Side-chain replacements in a minibinder against an NlpC/P60 domain-containing protein

A tyrosine on one of the target's helices offered its broad ring to the binder, at a site that also took in polar loops and a partly hydrophobic stretch near the end of the chain. The target was an NlpC/P60 domain-containing protein from Schleiferilactobacillus, possibly a single domain of it, and the binder was a helical protein of 63 residues. All structures and outcomes here were computed, and none was tested by experiment.

Target sequence: MTKSINLDQVIGYMVVLQSHRITYSMAGSRTGADGTADCSGALYAALRAGGATDAGYVLDTDTLPAWLAYNGFIEIASNGAWSAQRGDVFIWGEKSQSAGGNGHTGIFVNEREIINCNYPENGIAIDQYHAFWEKAHRPYYRAYRYDAANARANQQVLDK

Starting binder sequence: QLPDFSGATKEQLLLIIFVVEYWTGIPAEEVIKEMEKYGVEKAMEEFYELNPLVLEIVKQILK

Predicted starting complex, target first:
């Protein structure tokens, strides 16, 4: 009936990808299936493993937000302060300017650390979010938080 | 070439509604009202005109 995302399975899948030593590439599978992934492809695959819906293709940083909203994530910050928690998703870059090499995304494993697939570390790593963000010259960011009640409400919106 | 919604699942259609909301700013409930009033394909033509990225995204979802 109601489907929900298991955030521990999402994060666990990112750890599995890390353990398989996938490397960074924006070409190829983007999900780790061929041994390579990028930031949004790895995150998409992890969210799918945790129960998120099939979008029909591997999303990027521009196409993730609508799909996150559909899956019950709520935008809790738009370049403003927030207190991060395990399971929060961040996306760097302004709307329409986040895709490809211009954006980045990942998921918080706790209030300070993210697990993410990135170019400088050539794969999946756990990083200190604030330091990582500072090093990237403080890009514009959005943050998304899963809300199971919102997910259920969204699944009922086609009640016609 | 405009997408054909005759084979679209409920889940695909719901995702498309959220895509329209994100890229046009029209609330999902209002998107649904437009679809009910004019039919899905006619309503979507209006949304494509508001933001052409919607068309490209819908093609990916429905391909």
């Amino acid at each position: 009936m109601t489907k929900s995302i298991n955030l521990d399975q999402v994060i666990g899948y990112m750890v599995v990808l890390q353990s398989h030593r996938i490397t960074y590439s924006m070409a190829g599978s983007r999900t780790g299936a061929d041994g390579t992934a990028d930031c949004s492809g790895a995150l998409y695959a992890a969210l799918r493993a945790g129960g998120a819906t099939d979008a029909g293709y591997v999303l990027d940083t521009d196409t993730l937000p609508a799909w996150l909203a559909y899956n019950g994530f709520i935008e809790i910050a738009s370049n403003g302060a927030w207190s991060a928690q395990r399971g929060d998703v961040f996306i760097w870059g302004e709307k329409s300017q986040s895709a490809g090499g211009n954006g980045h995304t990942g998921i918080f494993v706790n209030e300070r650390e993210i697990i993410n697939c990135n170019y400088p570390e050539n794969g999946i790593a756990i990083d200190q979010y604030h330091a990582f963000w500072e090093k990237a010259h403080r890009p514009y960011y959005r943050a998304y938080r899963y809300d199971a009640a919102n997910a259920r409400a969204n699944q009922q919106v086609l009640d016609k | 070439q405009l997408p054909d919604f005759s084979g679209a699942t409920k889940e695909q259609l719901l995702l498309i509604i959220f895509v329209v909301e994100y890229w046009t700013g029209i609330p999902a409930e209002e998107v649904i009202k437009e679809m009910e009033k004019y039919g899905v394909e006619k309503a979507m033509e209006e949304f494509y005109e508001l933001n052409p990225l919607v068309l490209e995204i819908v093609k990916q979802i429905l391909k």

The binder's first helix supplied most of the starting interface. Its Leu14, Leu15 and Phe18 gathered around that tyrosine, target Tyr70, while its Lys10 and Ile17 met target Leu158, and its Tyr22 and Trp23 reached the loop bearing target Lys95. The second and fourth helices added flanking contacts. Each replacement was made on the best design so far and was carried forward only if it improved the prediction.

Trial 1 was Ile32Met, which roughly tied with the starting design on predicted affinity. Isoleucine, on the binder's second helix, had rested against target Val157, and the longer, more flexible methionine did the same. Either hydrophobic side chain apparently served, and Ile32 stayed.

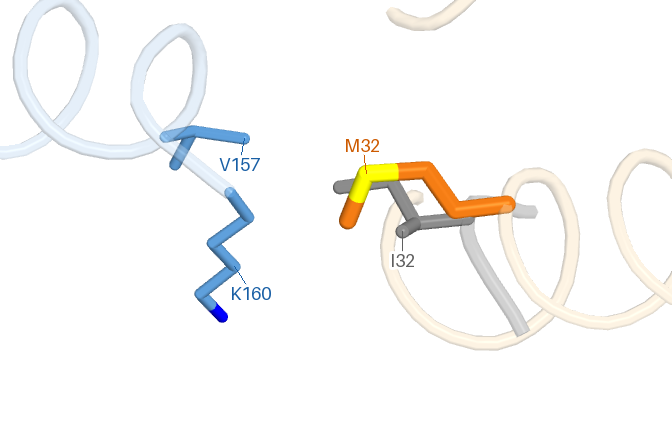
Ile32Met beside target Val157 and Lys160, with the old side chain in gray, the new one in orange and target residues in blue. The close-ups each come from a single predicted structure, whose polar contacts are dashed; the text follows the consensus of the predictions, so the two can differ.

With Phe18Asn, in trial 2, the binder's predicted hold loosened greatly. The phenylalanine ring on the first helix had lain against target Ala69, Tyr70 and Asn154, bridging two helical segments. Asparagine is small and polar, and probably could not cover that surface. The variant could not be placed reliably on the target, so its own contacts were unknown.

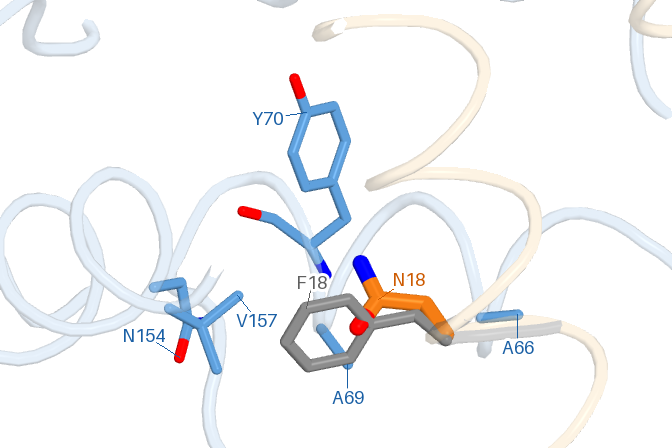
Phe18Asn, overlaid on the earlier design's pose, with target Ala69, Tyr70 and Asn154.

Trial 3 put Leu14Ser in place, and the binder was predicted to bind worse. Leucine on the first helix had fitted among target Tyr70, Val157 and Leu158, a distinctly hydrophobic group. No dependable arrangement emerged for the variant, but serine's short, polar side chain would be expected to leave much of that space empty.

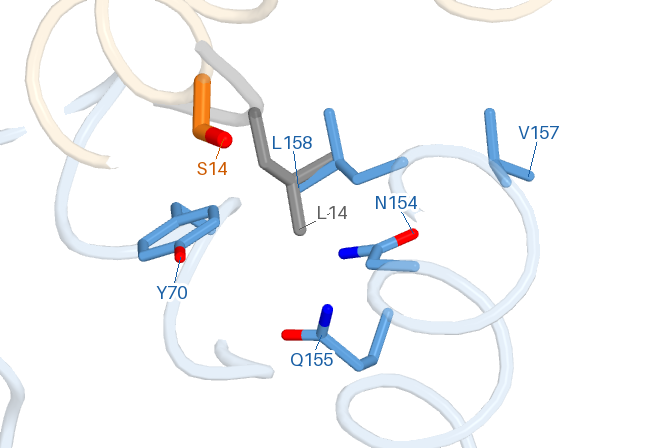
Leu14Ser with target Tyr70, Val157 and Leu158.

What Phe18His did in trial 4 was weaken predicted binding, though less severely than asparagine had. Histidine retains a flat aromatic ring, which may partly stand in for phenylalanine against target Ala69, Tyr70 and Asn154, but it is smaller and more polar. The variant's placement was too uncertain to confirm this.

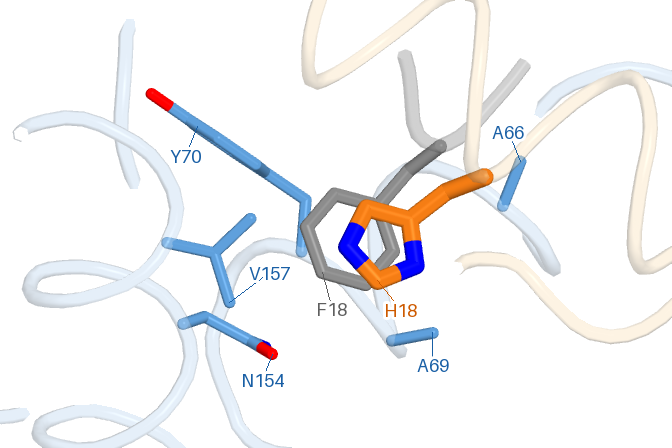
Phe18His with target Ala69, Tyr70 and Asn154.

In trial 5, Trp23Ser lost heavily on predicted affinity against the best design so far, still the starting sequence. Tryptophan on the first helix had spread across target loop residues Asp62, Lys95 and Ser96. Even polar residues offer backbone and carbon surfaces for a large ring to lie on. Serine presumably lacked the area to do this, and the complex had no well-defined geometry.

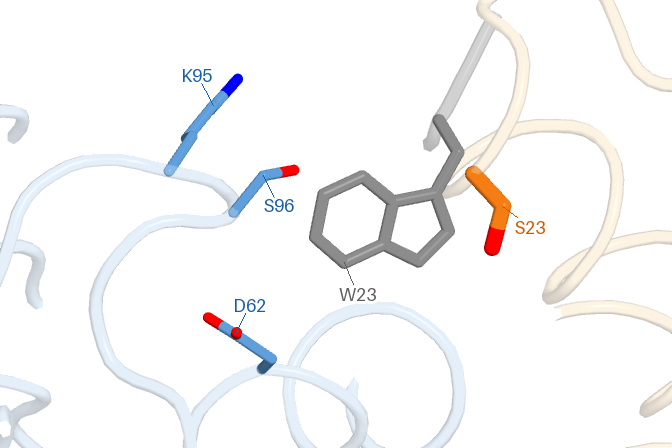
Trp23Ser with target Asp62, Lys95 and Ser96.

Once Glu11Pro was present, in trial 6, the modelled grip slackened sharply. The glutamate had only grazed target Tyr70, so loss of that contact hardly explained the result. Proline lacks the amide hydrogen used in helical hydrogen bonding and restricts the backbone, and it may have disturbed the binder's first helix. There was no trustworthy bound structure in which to check.

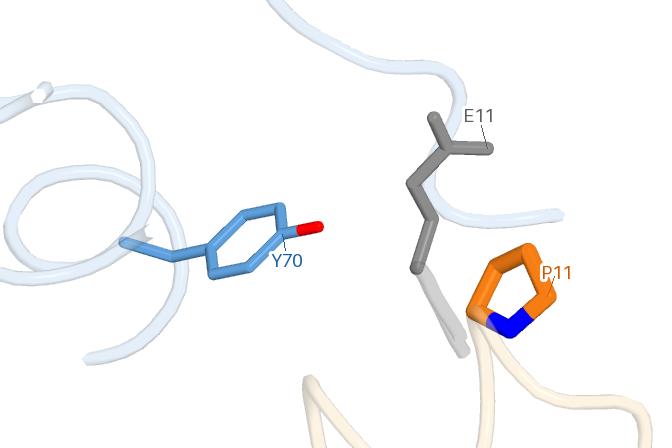
Glu11Pro with target Tyr70.

With Glu36Lys in place, in trial 7, the binder was predicted to bind better. Glutamate on the second helix had made no lasting target contact, and lysine only brushed target Lys160, while binder Leu14 lost its contact with target Val157. These contacts did not explain the gain. The charge reversal might have suited the acidic target Asp159, but that was conjecture. Lys36 was carried forward.

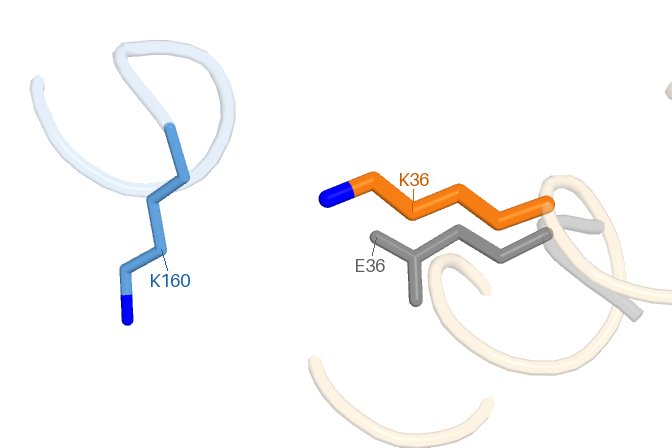
Glu36Lys with target Lys160.

The effect of Lys10Arg, in trial 8, was to strengthen predicted binding greatly. In the best design so far, this first-helix lysine lay against target Leu158 and formed a salt bridge with target Asp159. Arginine preserved both interactions and added a hydrogen bond to the backbone of target Gln155. Its guanidinium group can donate hydrogen bonds in several directions, which probably let it engage the acid and the backbone together. Arg10 was kept alongside Lys36.

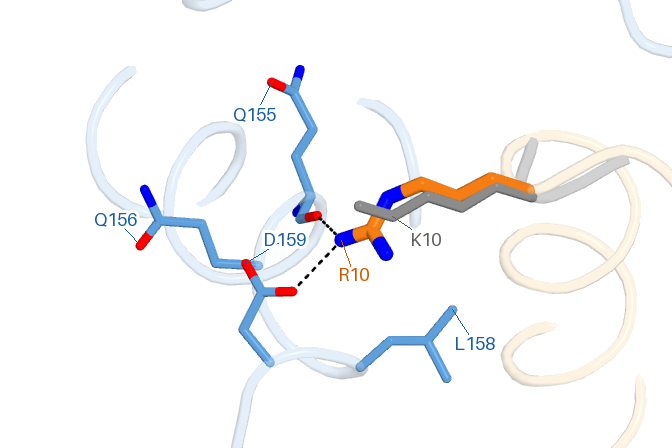
Lys10Arg with target Gln155, Leu158 and Asp159.

Trial 9, Phe18Leu, fell far behind that design on predicted affinity. Phenylalanine had been touching target Tyr70 and Asn154, whereas the leucine variant found no convincing position. Since leucine is also hydrophobic, the result suggested that this part of the site needed the size or flat face of a ring as well as nonpolar character.

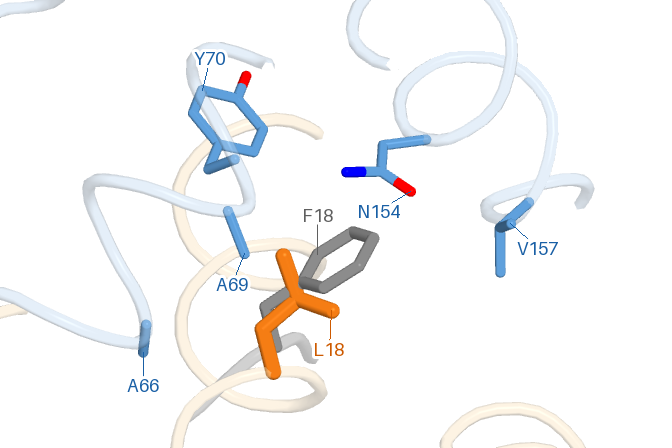
Phe18Leu with target Tyr70 and Asn154 among the surrounding residues.

With Gln60Val, in trial 10, the computed hold became much looser. Valine on the fourth helix still leaned on target Tyr57, as glutamine had. Elsewhere, binder Glu29 gained a salt bridge to target Lys160, and binder Leu15 lost contact with target Tyr70. The short, branched valine, which is less favorable in helices, may have shifted the binder at the expense of its central packing.

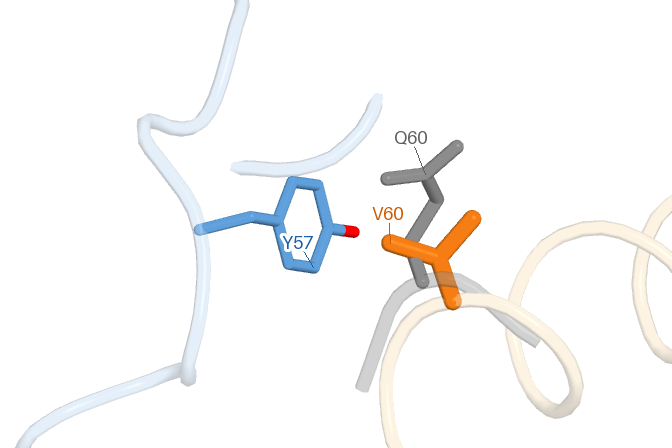
Gln60Val with target Tyr57.

Trial 11 introduced Leu15Phe, and the binder was expected to bind far worse. Leucine on the first helix had nestled against target Ala55, Trp67 and Tyr70. A rigid, bulkier ring was probably too much for that space, despite its aromatic neighbors, although the variant's structure was too uncertain to show a clash.

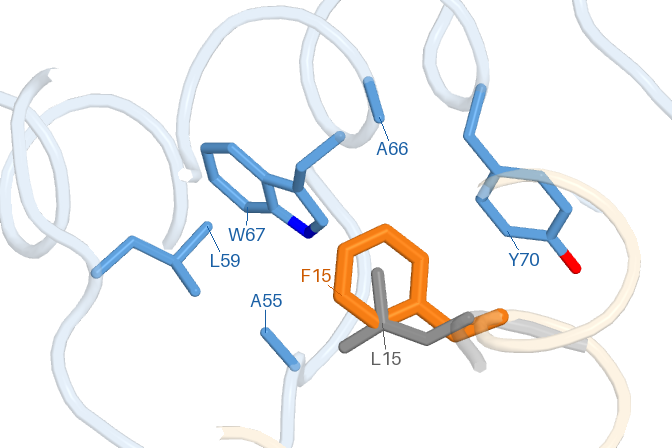
Leu15Phe with target Ala55, Trp67 and Tyr70.

What Ile17Val did in trial 12 was weaken modelled binding. Isoleucine on the first helix had reached target Leu158, while valine, shorter by one carbon, made no consistent contact with the target. Both are branched and hydrophobic, so lost reach was the likeliest cause.

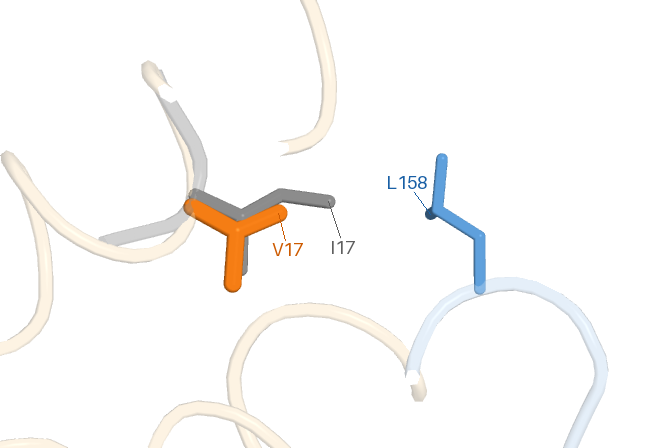
Ile17Val with target Leu158.

In trial 13, Tyr22Gln lost by a wide margin to the best design so far on predicted affinity. This first-helix tyrosine had packed against target Pro65, Ala66 and Lys95, with a backbone hydrogen bond to that lysine and another hydrogen bond to target Arg142. Glutamine can form hydrogen bonds too, but probably lacked the ring surface and length required. Its variant had no reliable placement.

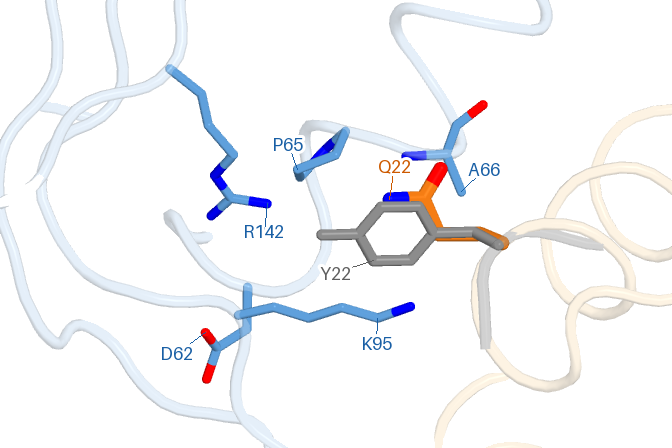
Tyr22Gln, overlaid on the earlier design's pose, with target Pro65, Ala66, Lys95 and Arg142.

When Arg10Asn was present, in trial 14, the predicted hold loosened markedly. Asparagine still touched target Leu158, but the salt bridge to target Asp159 and the hydrogen bond to the backbone of target Gln155 were gone. Together with the comparison between lysine and arginine, this suggested that binder position 10 benefited from length and positive charge, best delivered by a guanidinium group.

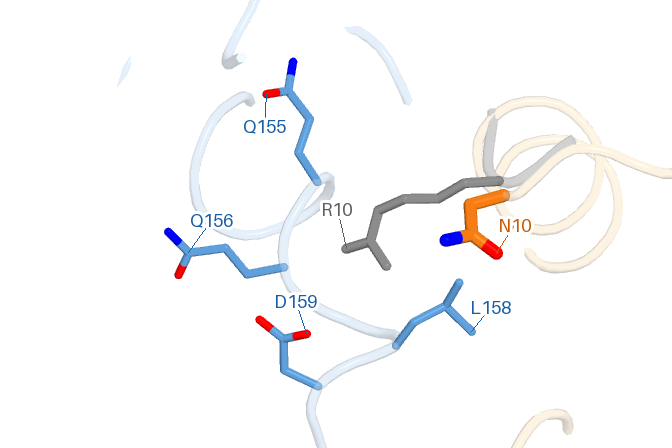
Arg10Asn with target Gln155, Leu158 and Asp159.

With Ile61Tyr in place, in trial 15, the binder was predicted to bind much worse. Isoleucine on the fourth helix had made only glancing contact with target Ala55 and Tyr57, and the variant's position was unresolved, so the contacts gave no clear explanation. A lightly engaged position may still have too little room for a large ring.

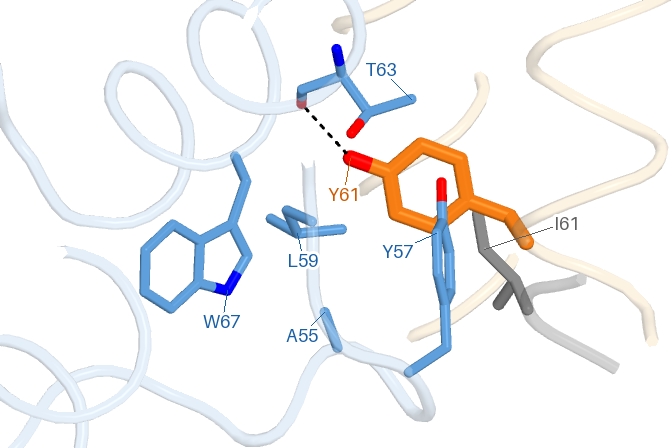
Ile61Tyr with target Ala55, Tyr57, Leu59, Thr63 and Trp67.

The effect of Trp23Tyr, in trial 16, was to weaken predicted binding. Tryptophan was by then covering target Asp62, Lys95, Ser96 and Gln97. Tyrosine gave up that packing and instead made a hydrogen bond to the backbone of target Asp62. The new bond apparently did not repay the lost surface, although the penalty was milder than serine's had been in the starting design.

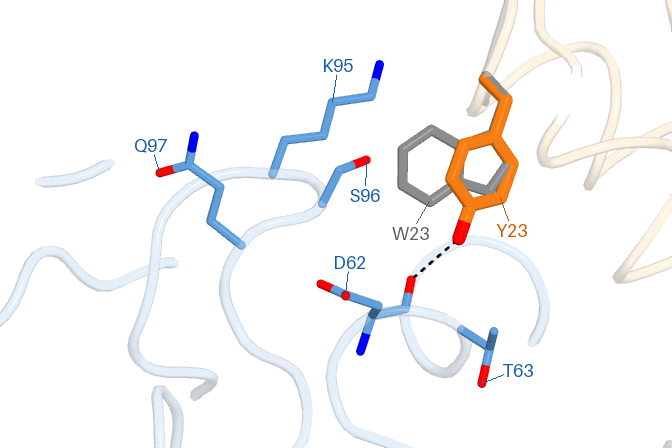
Trp23Tyr with target Asp62, Lys95, Ser96 and Gln97.

Trial 17, Phe18Ala, trailed far behind the best design so far on computed affinity. A methyl group replaced the side chain that had met target Tyr70 and Asn154, and no credible bound arrangement remained. Alanine thus joined asparagine and leucine as a costly replacement here, and the smaller loss with histidine pointed to a preference for an aromatic ring.

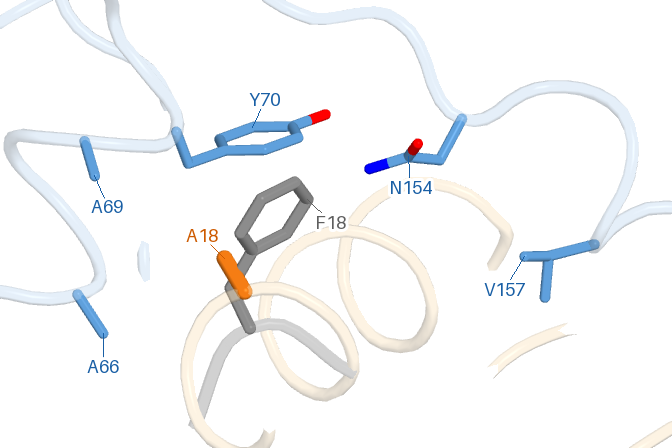
Phe18Ala with target Ala66, Ala69, Tyr70, Asn154 and Val157.

With Ile32Ala, in trial 18, the predicted hold tightened. Isoleucine on the second helix had been touching target Val157 and Leu158, and alanine retained only the valine contact. However, binder Ile17 now also reached target Val157, and binder Lys36 packed against target Leu158 and hydrogen-bonded to its backbone. The smaller side chain may have let this end of the target settle closer, which the bulky methionine tried earlier would not have allowed. Ala32 was carried forward.

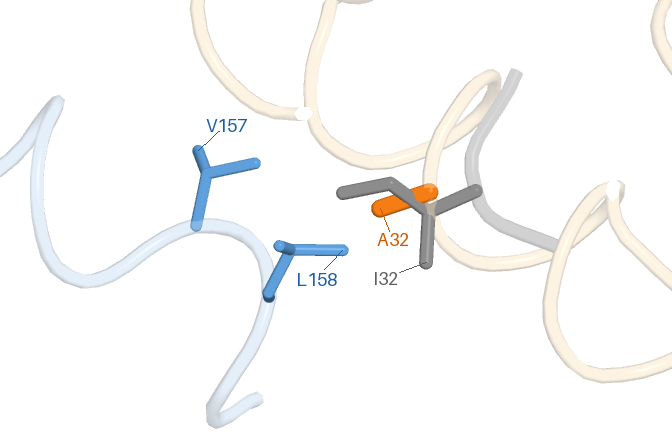
Ile32Ala with target Val157 and Leu158.

Trial 19 put Tyr22Asn in place, and the binder was predicted to bind far worse. Asparagine kept the contact with target Ala66 and the backbone hydrogen bond to target Lys95. It lost the packing against target Pro65 and Lys95 and the hydrogen bond to target Arg142. As with glutamine, an amide seemed a poor substitute for tyrosine, though neither trial separated the value of the ring from that of its hydroxyl.

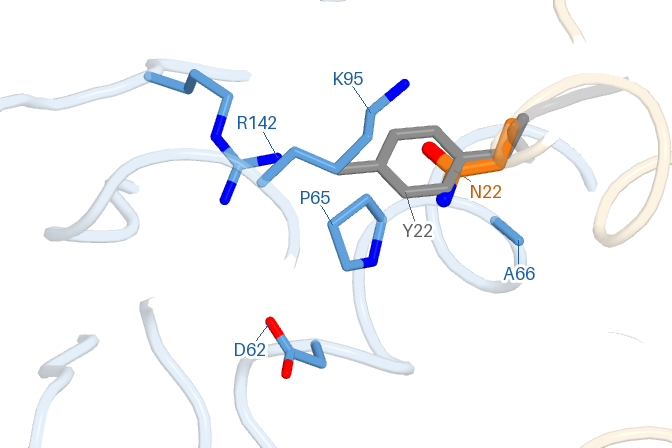
Tyr22Asn with target Pro65, Ala66, Lys95 and Arg142.

The best design overall was Lys10Arg/Ile32Ala/Glu36Lys. It was predicted to bind far better than the starting design, and its interface was modelled with confidence.

Final binder sequence: QLPDFSGATREQLLLIIFVVEYWTGIPAEEVAKEMKKYGVEKAMEEFYELNPLVLEIVKQILK

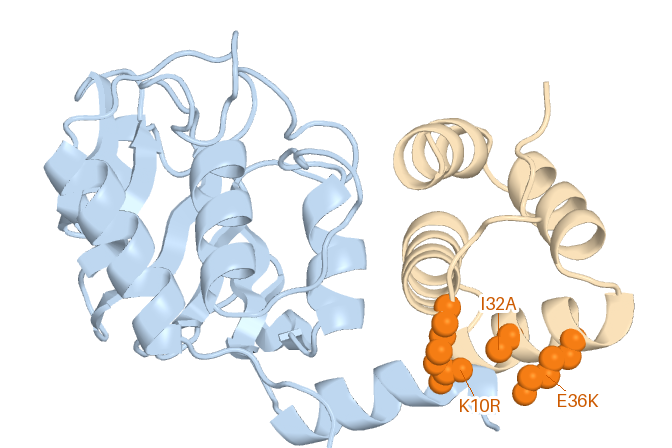
The whole final complex, with the target in pale blue, the binder in pale orange and the side chains of Lys10Arg/Ile32Ala/Glu36Lys as orange spheres.

The predictions favored a binder whose first helix carried the interface with closely fitted side chains. Around target Tyr70, they preferred leucines at binder positions 14 and 15 and phenylalanine at 18, with isoleucine at 17 to reach target Val157 and Leu158. Toward target Lys95, they preferred large aromatics: binder Tyr22, which also bonded to target Arg142, and binder Trp23. At binder position 10 they favored arginine, which engaged both target Asp159 and the backbone of target Gln155.

On the binder's flanks, the predictions favored a small alanine at 32 and lysine at 36, with Gln60 and Ile61 left as they were. They argued against shrinking the first helix's hydrophobic and aromatic contacts or trading them for small polar groups, and against a short, neutral residue at 10. They also disfavored proline at 11, valine at 60, and bulky rings at 15 or 61.